# An antibody Fv against ribosomal protein bS16

A methionine on a loop of the small ribosomal subunit protein bS16 is the landmark of this site, lying where the heavy and light chains of the starting antibody Fv meet. Around it are strands bearing tyrosines, a scattering of charged side chains and a stretch of helix.

Target sequence: MAVRIRLRRMGAKKRPYYRLVVADSRVPRDGSYIEAIGSYDPMTEPAVIKVDVEKALLWLSRGAQPSDSARQVLEKAGVLEKYKSGTAAGSGEEGEQNGALAGAGAQDGGTN

Starting Fv: VH: QVQLQESGPGLVAPSQSLSITCTVSGFSLTDYGVNWVRQPPGKGLEWLGMIADVGIINYNSALKSRLSISKDNSKSQVFLKMNSLHTDDTARYYCARQRGRSLLYWGQGTTLTVSS VL: DIVLTQSPASLSASVGETVTITCRASGNIDGHLAWYQQKQGKSPQLLVYSASKLEDGVPSRFSGSGSGTQYSLKINSLQPEDFGSYYCQHMDIETLTFGGGTKLEIK

Predicted structure:
């Protein structure tokens, strides 16, 4: 429970977007973070989501807990589905899992 | 085909609470943010707040203590709640879908009158 | 937070005239400005985004310009359907702000 994945607002007016970060849960939301693993820009058309899939899967396997909005970012990027498939291989039913590495094929398609 | 439609109570007494529902069609709430805007009679537009496609919520800071925005993605509904109403809250209330940094699609609005 | 100051607050003009409405931002908004038209009793409609880009279906007699803190909407050769209210708008990551509006009335 010490590590979270969350959206951090970028402060500069030139780049008004969110960074998807891994941070210690004891650190304030605008404090330091361990690693950036993606970005979310809600002010483009369409909104832009970029996620380093390999890093995201690694941190999820280490038990990092996404916030509600970070979870939706990870879901839209296909990360959560890939994580569940990697942990439920060989089963026909949903499985609860807290850590298994899926075969990583980073699929960062760029949306512009 | 993109549509937004507001529905609300029409008339509410002072000190009561407002609930307005924005029902959307032609797009998914998981793909677009929705903004709430009001307009008092004969006056300009005032932004109230928004809920993003990924669920981030932002409020007009002057009204934040009285506002609550939420949504149900599966029902294609966005909700606006406002507490402690007073006569200055009389306005037409709109929901609008975000497109980039602007609001391309608007509902027709619903009128709220706050009167004893 | 950015404040948008629109001028004039009201304006009377005749069909065929050219008018200009201005919007001043309290700080640099880097061209991130939109213009809306609202006819009496109707919802606002987007005219211009990104300071100068016309939304699809908007007549070419409308044009937006400006940079930094100073922006304008110009309407060439006014038509009867152009009378109504006009609003500028800026959106930041956490806030959205409208100008105070300009009523454009037939003379």
């Amino acid at each position: 429970m010490a590590v979270r994945i969350r959206l951090r607002r970028m402060g500069a007016k030139k780049r008004p977007y969110y960074r998807l970060v891994v941070a210690d849960s004891r650190v304030p939301r605008d404090g330091s973070y361990i690693e950036a693993i993606g970005s979310y820009d809600p002010m483009t058309e369409p909104a832009v989501i970029k996620v380093d899939v390999e890093k995201a899967l690694l941190w999820l396997s280490r038990g990092a807990q996404p916030s509600d909005s970070a979870r939706q970012v990870l879901e839209k990027a296909g990360v959560l589905e890939k994580y569940k498939s990697g942990t439920a291989a060989g089963s026909g039913e949903e499985g609860e899992q807290n850590g298994a590495l899926a075969g990583a094929g980073a699929q960062d398609g760029g949306t512009n | 085909q993109v549509q937004l439609q507001e529905s609300g109570p029409g008339l509410v007494a002072p000190s009561q609470s407002l609930s307005i529902t924005c029902t959307v069609s032609g797009f998914s709430l998981t793909d677009y943010g929705v903004n709430w805007v009001r307009q008092p009679p004969g006056k300009g537009l005032e932004w109230l707040g928004m809920i993003a496609d990924v669920g981030i919520i932002n409020y007009n800071s002057a009204l934040k203590s009285r506002l609550s925005i939420s949504k149900d993605n599966s029902k294609s509904q966005v909700f606006l709640k406002m507490n402690s109403l007073h006569t200055d809250d009389t306005a037409r209330y709109y929901c609008a879908r975000q497109r980039g940094r602007s609001l391309l699609y608007w509902g027709q609005g619903t009128t709220l009158t706050v009167s004893s | 937070d950015i404040v948008l100051t629109q001028s004039p607050a009201s304006l009377s003009a005749s069909v065929g005239e050219t008018v200009t409405i201005t919007c001043r931002a309290s700080g640099n908004i880097d061209g991130h400005l939109a213009w809306y038209q609202q006819k009496q009793g109707k919802s606002p409609q987007l005219l211009v985004y990104s300071a100068s880009k016309l939304e699809d279906g908007v007549p070419s007699r409308f044009s937006g310009s400006g940079s930094g803190t100073q922006y304008s909407l110009k309407i060439n050769s006014l038509q009867p359907e152009d009378f109504g209210s006009y609003y500028c708008q800026h959106m930041d990551i956490e806030t959205l702000t409208f100008g105070g509006g300009t009523k454009l009335e037939i003379k």

Nothing here was measured at the bench: every structure and every effect on binding comes from a predictive model. Binder residues carry H: for the heavy chain or L: for the light chain, numbered sequentially along each chain rather than by an antibody scheme. Residues without a prefix belong to the target. Each trial is compared with the parent sequence, meaning the best design up to that point.

## The strand face and the lysine loop

Trial 1 combines H:Ile56Trp and L:Met91Lys. The isoleucine, in CDR-H2, rests on Leu7, Tyr18 and Tyr40 of the target's strands, while the methionine, in CDR-L3, lies against the landmark Met43. The pair is predicted to impair binding severely and is dropped. The model finds no reliable placement for the variant. Tryptophan may be too bulky for the strand face, and lysine puts a charge beside a nonpolar partner, but either swap could be responsible.

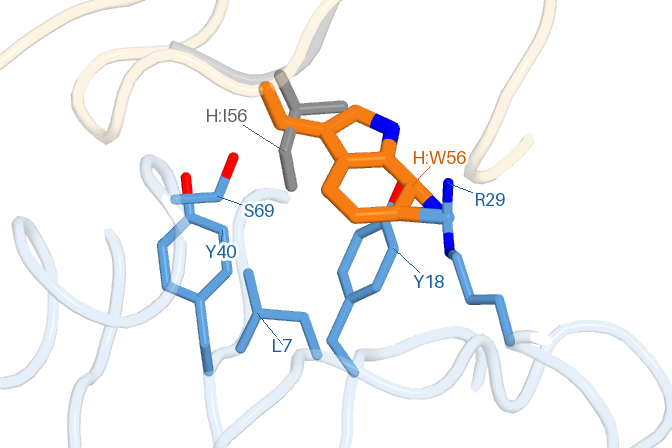
H:Ile56Trp near Leu7, Tyr18 and Tyr40, with the old side chain in gray, the new one in orange and target residues in blue. Throughout, dashed lines are the polar contacts of just the one model drawn; only those that persist from model to model count as bonds in the text.

Trial 2 makes a single swap in CDR-L1, L:Asp30Tyr, where the aspartate has no lasting contact with the target. The variant outperforms in silico and becomes the parent sequence. The tyrosine packs against Lys13 and Lys14. Lysine has a long hydrocarbon stem beneath its charge, and an aromatic ring can lie along it, so the gain probably comes from covering surface that the short aspartate does not reach.

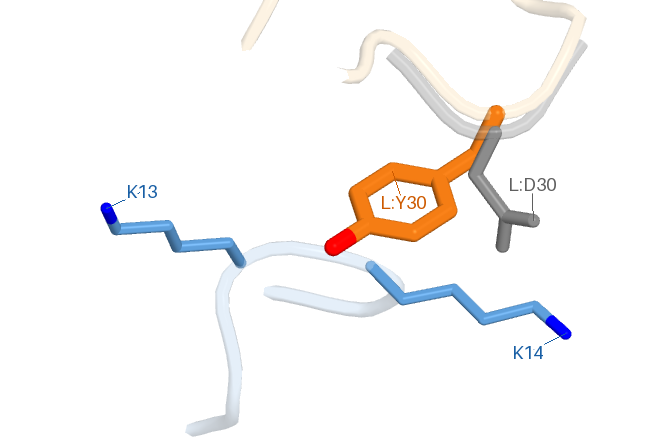
L:Asp30Tyr beside Lys13 and Lys14.

## Around Glu45 and Pro42

Trial 3 pairs H:Arg99Phe with L:Ile93Leu. The arginine, in CDR-H3, leans on Glu45. The isoleucine, in CDR-L3, nestles among Arg9, Pro16, Tyr17, Tyr18 and Pro42. By the model, this variant is far less likely to bind, and it is set aside. It has no dependable pose, so there are no new contacts to explain the result or to show whether one swap, the other or their combination is at fault.

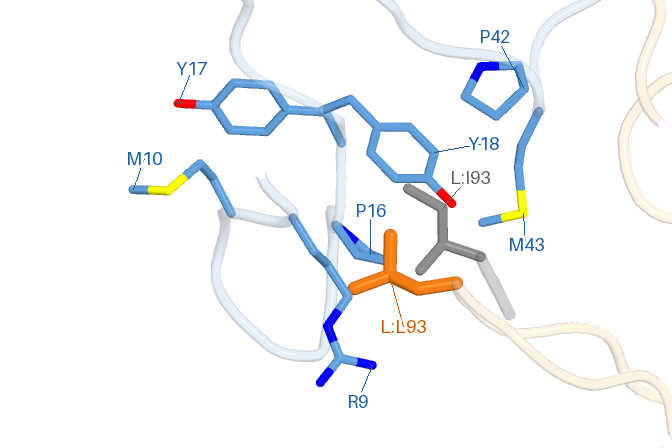
L:Ile93Leu overlaid on the parent pose, among Arg9, Pro16, Tyr17, Tyr18 and Pro42.

In trial 4, H:Tyr32Glu replaces a CDR-H1 tyrosine that hydrogen bonds to Glu45. The swap is predicted to be highly damaging, and the tyrosine stays. No convincing complex emerges. A plausible cause is that a hydrogen bond donor gives way to a carboxylate, which would repel the carboxylate of Glu45.

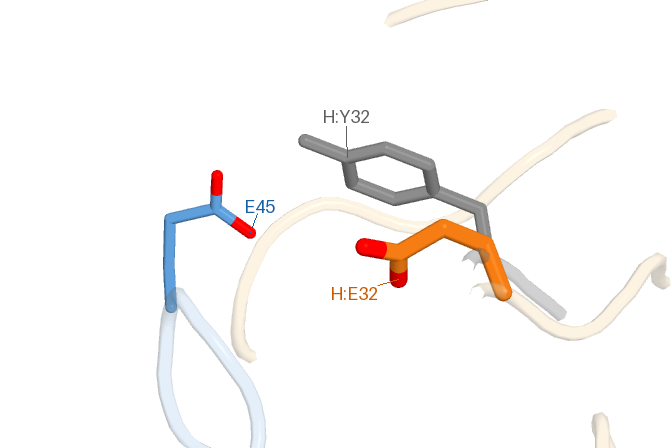
H:Tyr32Glu overlaid on the parent pose, next to Glu45.

Trial 5 changes CDR-H2 with H:Ala52Leu and H:Ile56Leu. The alanine only grazes Tyr40, and the isoleucine sits on Leu7, Tyr18 and Tyr40. Together the swaps are predicted to improve binding, and both enter the parent sequence. H:Leu52 reaches Pro42, while H:Leu56 keeps Leu7 and Tyr18 and exchanges Tyr40 for Ser69. In CDR-H3, H:Gln98 gains a hydrogen bond to the backbone of Pro42. The leucines seem to fill this largely nonpolar surface more completely, though their separate shares are unknown.

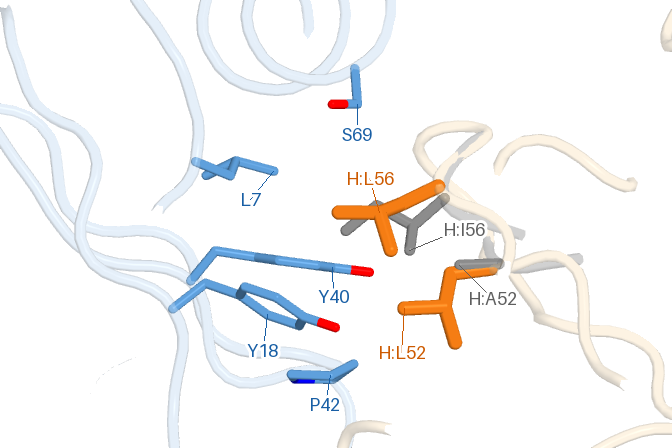
H:Ala52Leu and H:Ile56Leu with Leu7, Tyr18, Tyr40, Pro42 and Ser69.

## Arg9 and the Met43 loop

Trial 6 brings together H:Arg99Val, at the position touching Glu45, and L:Asp92Glu, at a CDR-L3 aspartate that forms a salt bridge with Arg9. The variant underperforms badly in silico and is not kept. The valine still meets Glu45, but L:Glu92 loses the bridge and merely brushes Met43. The Fv shifts, gaining hydrogen bonds from the H:Val54 backbone to Gln72 and from L:Glu94 to Tyr18, while losing the one from H:Gln98 to Pro42. Keeping a charge does not guarantee keeping a salt bridge: the longer acid may be out of register, although the valine could also contribute.

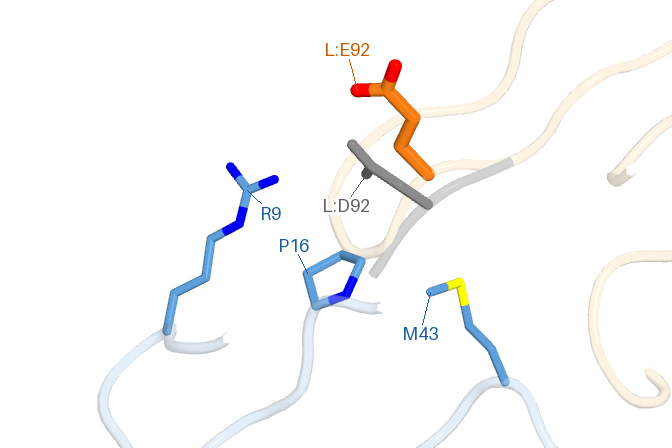
L:Asp92Glu with Arg9, Pro16 and Met43.

Trial 7 introduces H:Val54Thr, H:Leu56Thr and L:Glu94Ser. In the parent, the CDR-H2 valine packs between Tyr40 and the helix residues Gln72 and Val73, and the leucine covers Leu7, Tyr18 and Ser69. The CDR-L3 glutamate lies along Arg9 and forms a salt bridge with it. Binding is predicted to be greatly impaired, so the parent sequence stands. The model cannot settle on a pose. Hydroxyl groups in a nonpolar patch and the removal of a charge pair are both credible causes.

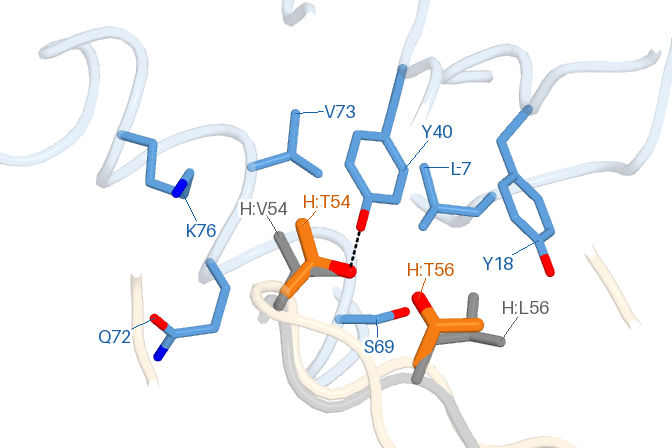
H:Val54Thr and H:Leu56Thr amid Leu7, Tyr18, Tyr40, Gln72 and Val73.

The swaps in trial 8 are H:Arg99Asn, H:Gly100Ile and L:Glu94Ile. The arginine contacts Glu45, the neighboring glycine skims the loop from Pro42 to Glu45, and the glutamate pairs with Arg9. The model rates this variant much less likely to bind, and none of the swaps is retained. Again the placement is uncertain. A branched side chain may not fit where glycine passes so near the target, and isoleucine cannot balance the charge of Arg9, but neither effect is isolated.

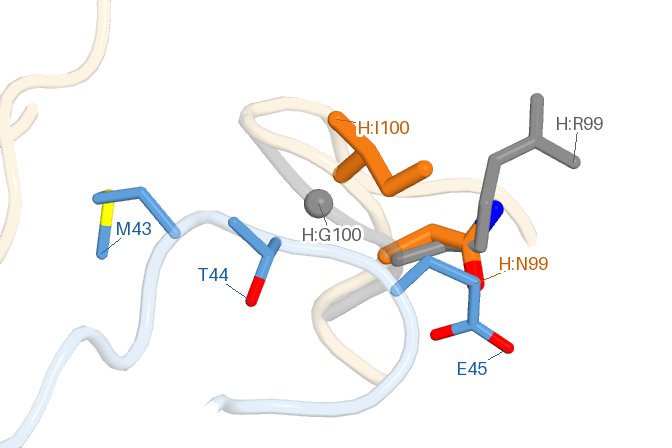
H:Arg99Asn and H:Gly100Ile overlaid on the parent pose, beside Met43, Thr44 and Glu45.

Trial 9 couples H:Arg101Val, at a CDR-H3 residue resting on Met43, with L:Glu94Met, at the partner of Arg9. The combination is predicted to be very damaging and is discarded. The valine still touches Met43, whereas L:Met94 leaves Arg9 and makes only glancing contact with Tyr18. As the Fv moves, H:Asp53 stops packing on Tyr40, L:Met91 comes off Met43 and H:Gln98 loses its bond to Pro42. One reading is that the Arg9 salt bridge helps hold the whole interface in position.

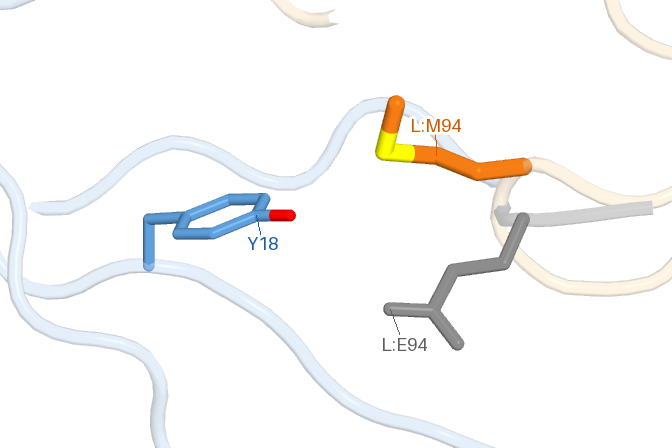
L:Glu94Met near Tyr18, with the parent Fv overlaid on the variant's pose.

## The helix edge and CDR-H2

Trial 10 tests H:Asp31Asn with H:Val54Leu. The CDR-H1 aspartate lies just within reach of Lys76, and the valine sits against Tyr40, Gln72 and Val73. In silico the variant underperforms by a wide margin, leaving the parent sequence unchanged. Yet H:Asn31 hydrogen bonds to Lys76, H:Leu54 extends to Ile49 and Lys76 and bonds to Gln72 through its backbone, and H:Leu56 picks up Tyr40. These contacts do not account for the outcome. Crowding at the helix or the loss of a negative charge near Lys76 might.

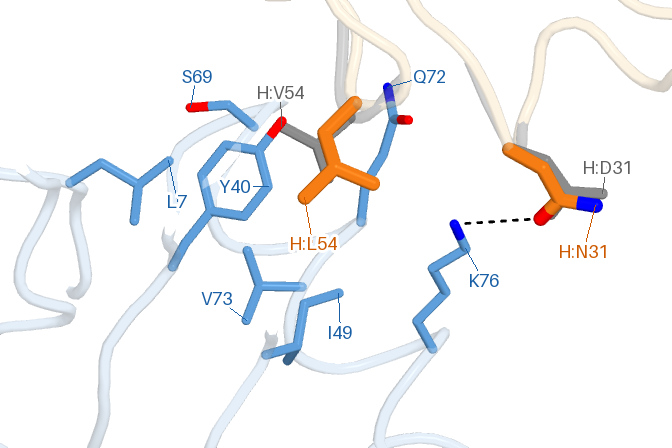
H:Asp31Asn and H:Val54Leu with Tyr40, Ile49, Gln72, Val73 and Lys76.

Trial 11 is H:Ile57Thr, at a CDR-H2 position with no persistent target contact. The swap is predicted to be tolerated, with essentially no change, and the parent keeps its isoleucine. The threonine also stays clear of the target, which probably explains why polarity matters so little here.

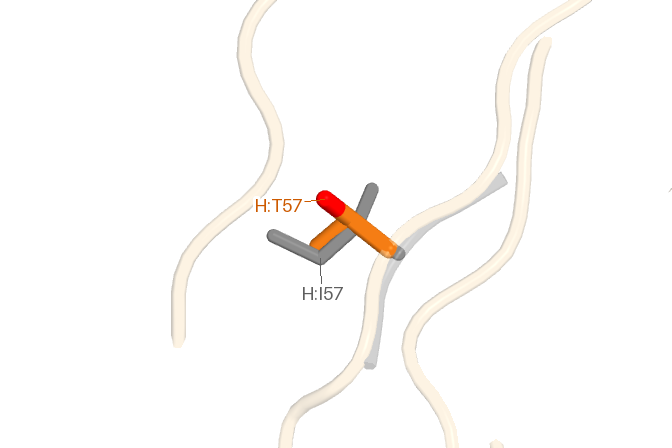
H:Ile57Thr, with no target residue near enough to be drawn.

Trial 12 combines H:Leu52Trp, H:Arg101Ile and L:Glu94Asp, whose parent residues contact Pro42, Met43 and Arg9, respectively. A large impairment of binding is predicted, and the set is rejected. Each replacement keeps its partner, and the aspartate preserves the salt bridge, though without the glutamate's packing along Arg9. The H:Val54 backbone gains a bond to Gln72, while H:Gln98 loses its bond to Pro42. The large tryptophan may displace that loop, but the other swaps cannot be cleared.

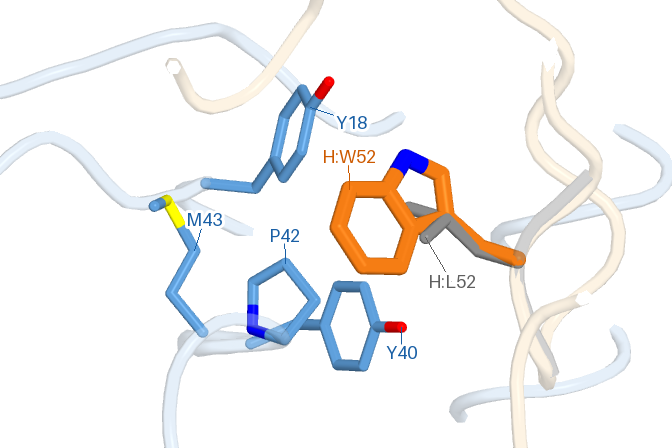
H:Leu52Trp with Tyr18, Tyr40, Pro42 and Met43.

## The CDR-L3 pocket and the Tyr40 face

Trial 13 makes L:Ile93Phe alone. In the current parent, the isoleucine is surrounded by Arg9, Pro16, Tyr17, Tyr18, Pro42 and Met43, and makes a backbone hydrogen bond with Tyr18. The variant is much less likely to bind, by the model, and is not carried forward. Phenylalanine keeps only Tyr17, the pose changes and the H:Gln98 bond to Pro42 disappears. The pocket appears unable to accept a broad, rigid ring.

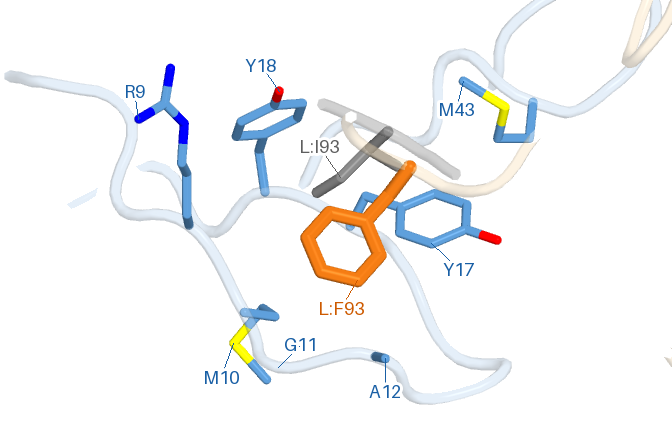
L:Ile93Phe with Arg9, Tyr17, Tyr18 and Met43.

Trial 14 comprises H:Val54Met, H:Gln98Val and H:Arg99Lys. The valine contacts Tyr40, Gln72 and Val73, the glutamine bonds to the Pro42 backbone, and the arginine lies on Glu45. This variant underperforms in silico, so the parent sequence remains. The methionine adds Ile49 and the lysine keeps Glu45, but H:Val98 has no stable contact. In the shifted pose, Lys76 trades its salt bridge with H:Asp53 for one with H:Asp31, and the H:Gly100 backbone bonds to Glu45. The additions apparently fail to make up for the lost polar contacts.

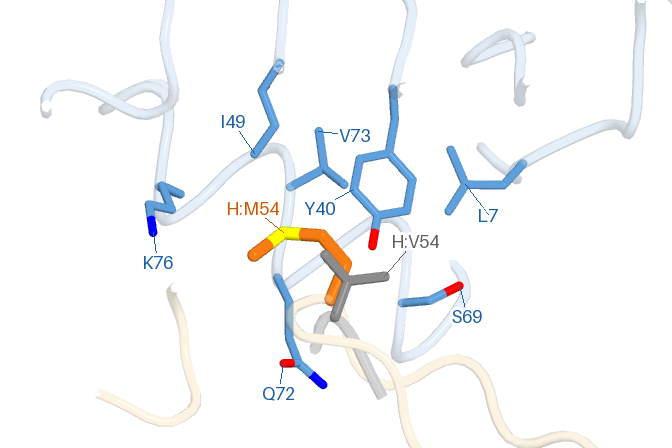
H:Val54Met with Tyr40, Ile49, Gln72, Val73 and Lys76.

Trial 15 joins H:Arg99Phe, L:Glu55Ala and L:Ile93Leu. The arginine rests on Glu45, the CDR-L2 glutamate has no regular target contact, and the isoleucine fills the pocket between Arg9 and Met43. The set is predicted to be advantageous and becomes the parent sequence. H:Phe99 packs against Glu45, and L:Ala55 remains out of contact. L:Leu93 keeps the pocket's packing without the backbone bond to Tyr18. L:Glu94 now packs on and hydrogen bonds to Tyr18, while H:Tyr32 loses its bond to Glu45.

Two of these swaps were predicted to be highly damaging together in trial 3. The differences now are L:Glu55Ala and the CDR-H2 leucines. Those leucines may steady the pose, or removing the glutamate may suit a CDR-H3 that has lost a positive charge. The contacts do not decide between these ideas.

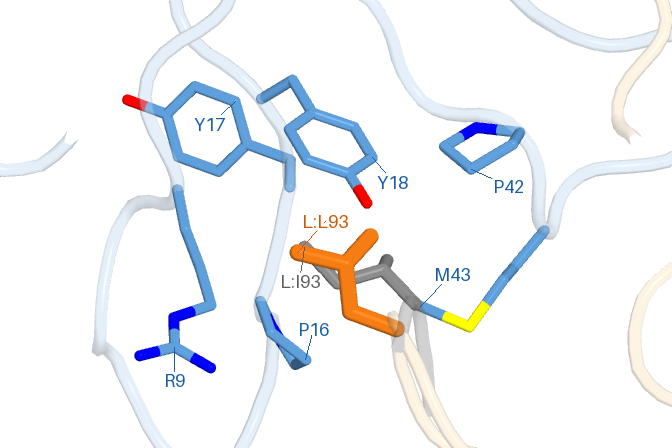
L:Ile93Leu among Arg9, Pro16, Tyr17, Tyr18, Pro42 and Met43.

Trial 16 is H:Asp53Ser. This CDR-H2 aspartate packs on Tyr40, hydrogen bonds to it and forms a salt bridge with Lys76. The swap is predicted to impair binding, and the aspartate is retained. Serine preserves only the hydrogen bond. H:Asp31 takes over Lys76 and the H:Val54 backbone bonds to Gln72, while L:Glu94 stops packing on Tyr18. As in trial 14, the substitute bridge seems not to compensate, suggesting that the acid is best placed at H:53.

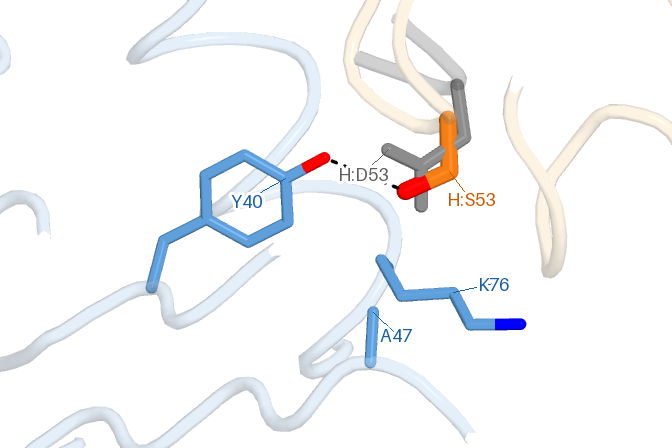
H:Asp53Ser with Tyr40, Ala47 and Lys76.

Trial 17 puts L:Leu93Pro into the pocket, where leucine touches Arg9, Pro16, Tyr17, Tyr18, Pro42 and Met43. By the model, the variant is less likely to bind, so leucine stays. Proline makes a backbone hydrogen bond with Tyr18 but no longer reaches Arg9 or Tyr17. L:Glu94 loses its hold on Tyr18, and H:Leu52 loses a contact with Tyr40. The compact ring probably underfills the pocket and may constrain the loop.

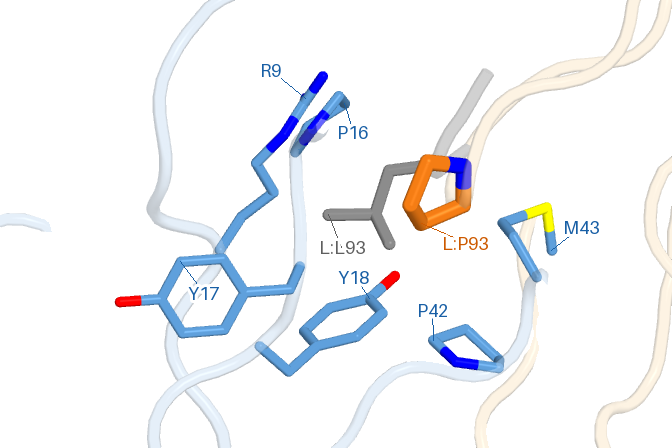
L:Leu93Pro with Arg9, Pro16, Tyr17, Tyr18, Pro42 and Met43.

## The assembled interface

The best design comes from trial 15 and carries H:Ala52Leu, H:Ile56Leu, H:Arg99Phe, L:Asp30Tyr, L:Glu55Ala and L:Ile93Leu. It far outperforms the starting Fv in silico, and its interface is modelled with confidence.

Final sequence: VH: QVQLQESGPGLVAPSQSLSITCTVSGFSLTDYGVNWVRQPPGKGLEWLGMILDVGLINYNSALKSRLSISKDNSKSQVFLKMNSLHTDDTARYYCARQFGRSLLYWGQGTTLTVSS VL: DIVLTQSPASLSASVGETVTITCRASGNIYGHLAWYQQKQGKSPQLLVYSASKLADGVPSRFSGSGSGTQYSLKINSLQPEDFGSYYCQHMDLETLTFGGGTKLEIK

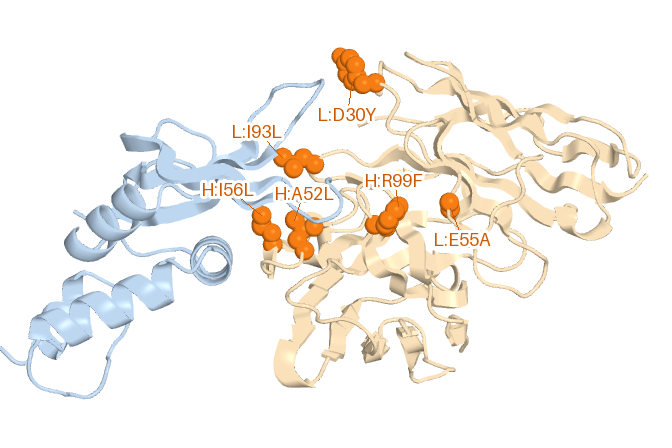
The whole final complex, with the target in pale blue, the binder in pale orange and side chains that differ from the start as orange spheres.

## What bS16 asks of a binder

The predictions favor medium-sized aliphatic side chains at the center: leucine at L:93 in the pocket by Tyr17 and Tyr18, leucines at H:52 and H:56 over Tyr40, Pro42, Leu7 and Tyr18, and valine at H:54 against the helix. At the rim they favor tyrosine at L:30, which ends up against Lys14. Phenylalanine at H:99 suits Glu45 only with the right accompanying swaps.

The preferred polar anchors are aspartate at H:53 for Tyr40 and Lys76, glutamate at L:94 for Arg9 and Tyr18, and glutamine at H:98 for the Pro42 backbone. The backbones of H:Thr30 and H:Gly100 bond to Lys76 and Glu45, while H:Arg101 and L:Met91 flank Met43. Support for keeping H:Val54, H:Gln98, H:Gly100, H:Arg101, L:Met91, L:Asp92 and L:Glu94 is less direct, since they were changed only in combinations.

Single swaps give the clearest predicted warnings: avoid phenylalanine or proline at L:93, glutamate at H:32 facing Glu45, and serine in place of the acid at H:53. Tryptophan at H:52 or H:56 and longer side chains at H:54 are also suspect. The model appears to reward a close fit with well-placed charge pairs, and extra contacts alone do not make a variant more likely to bind.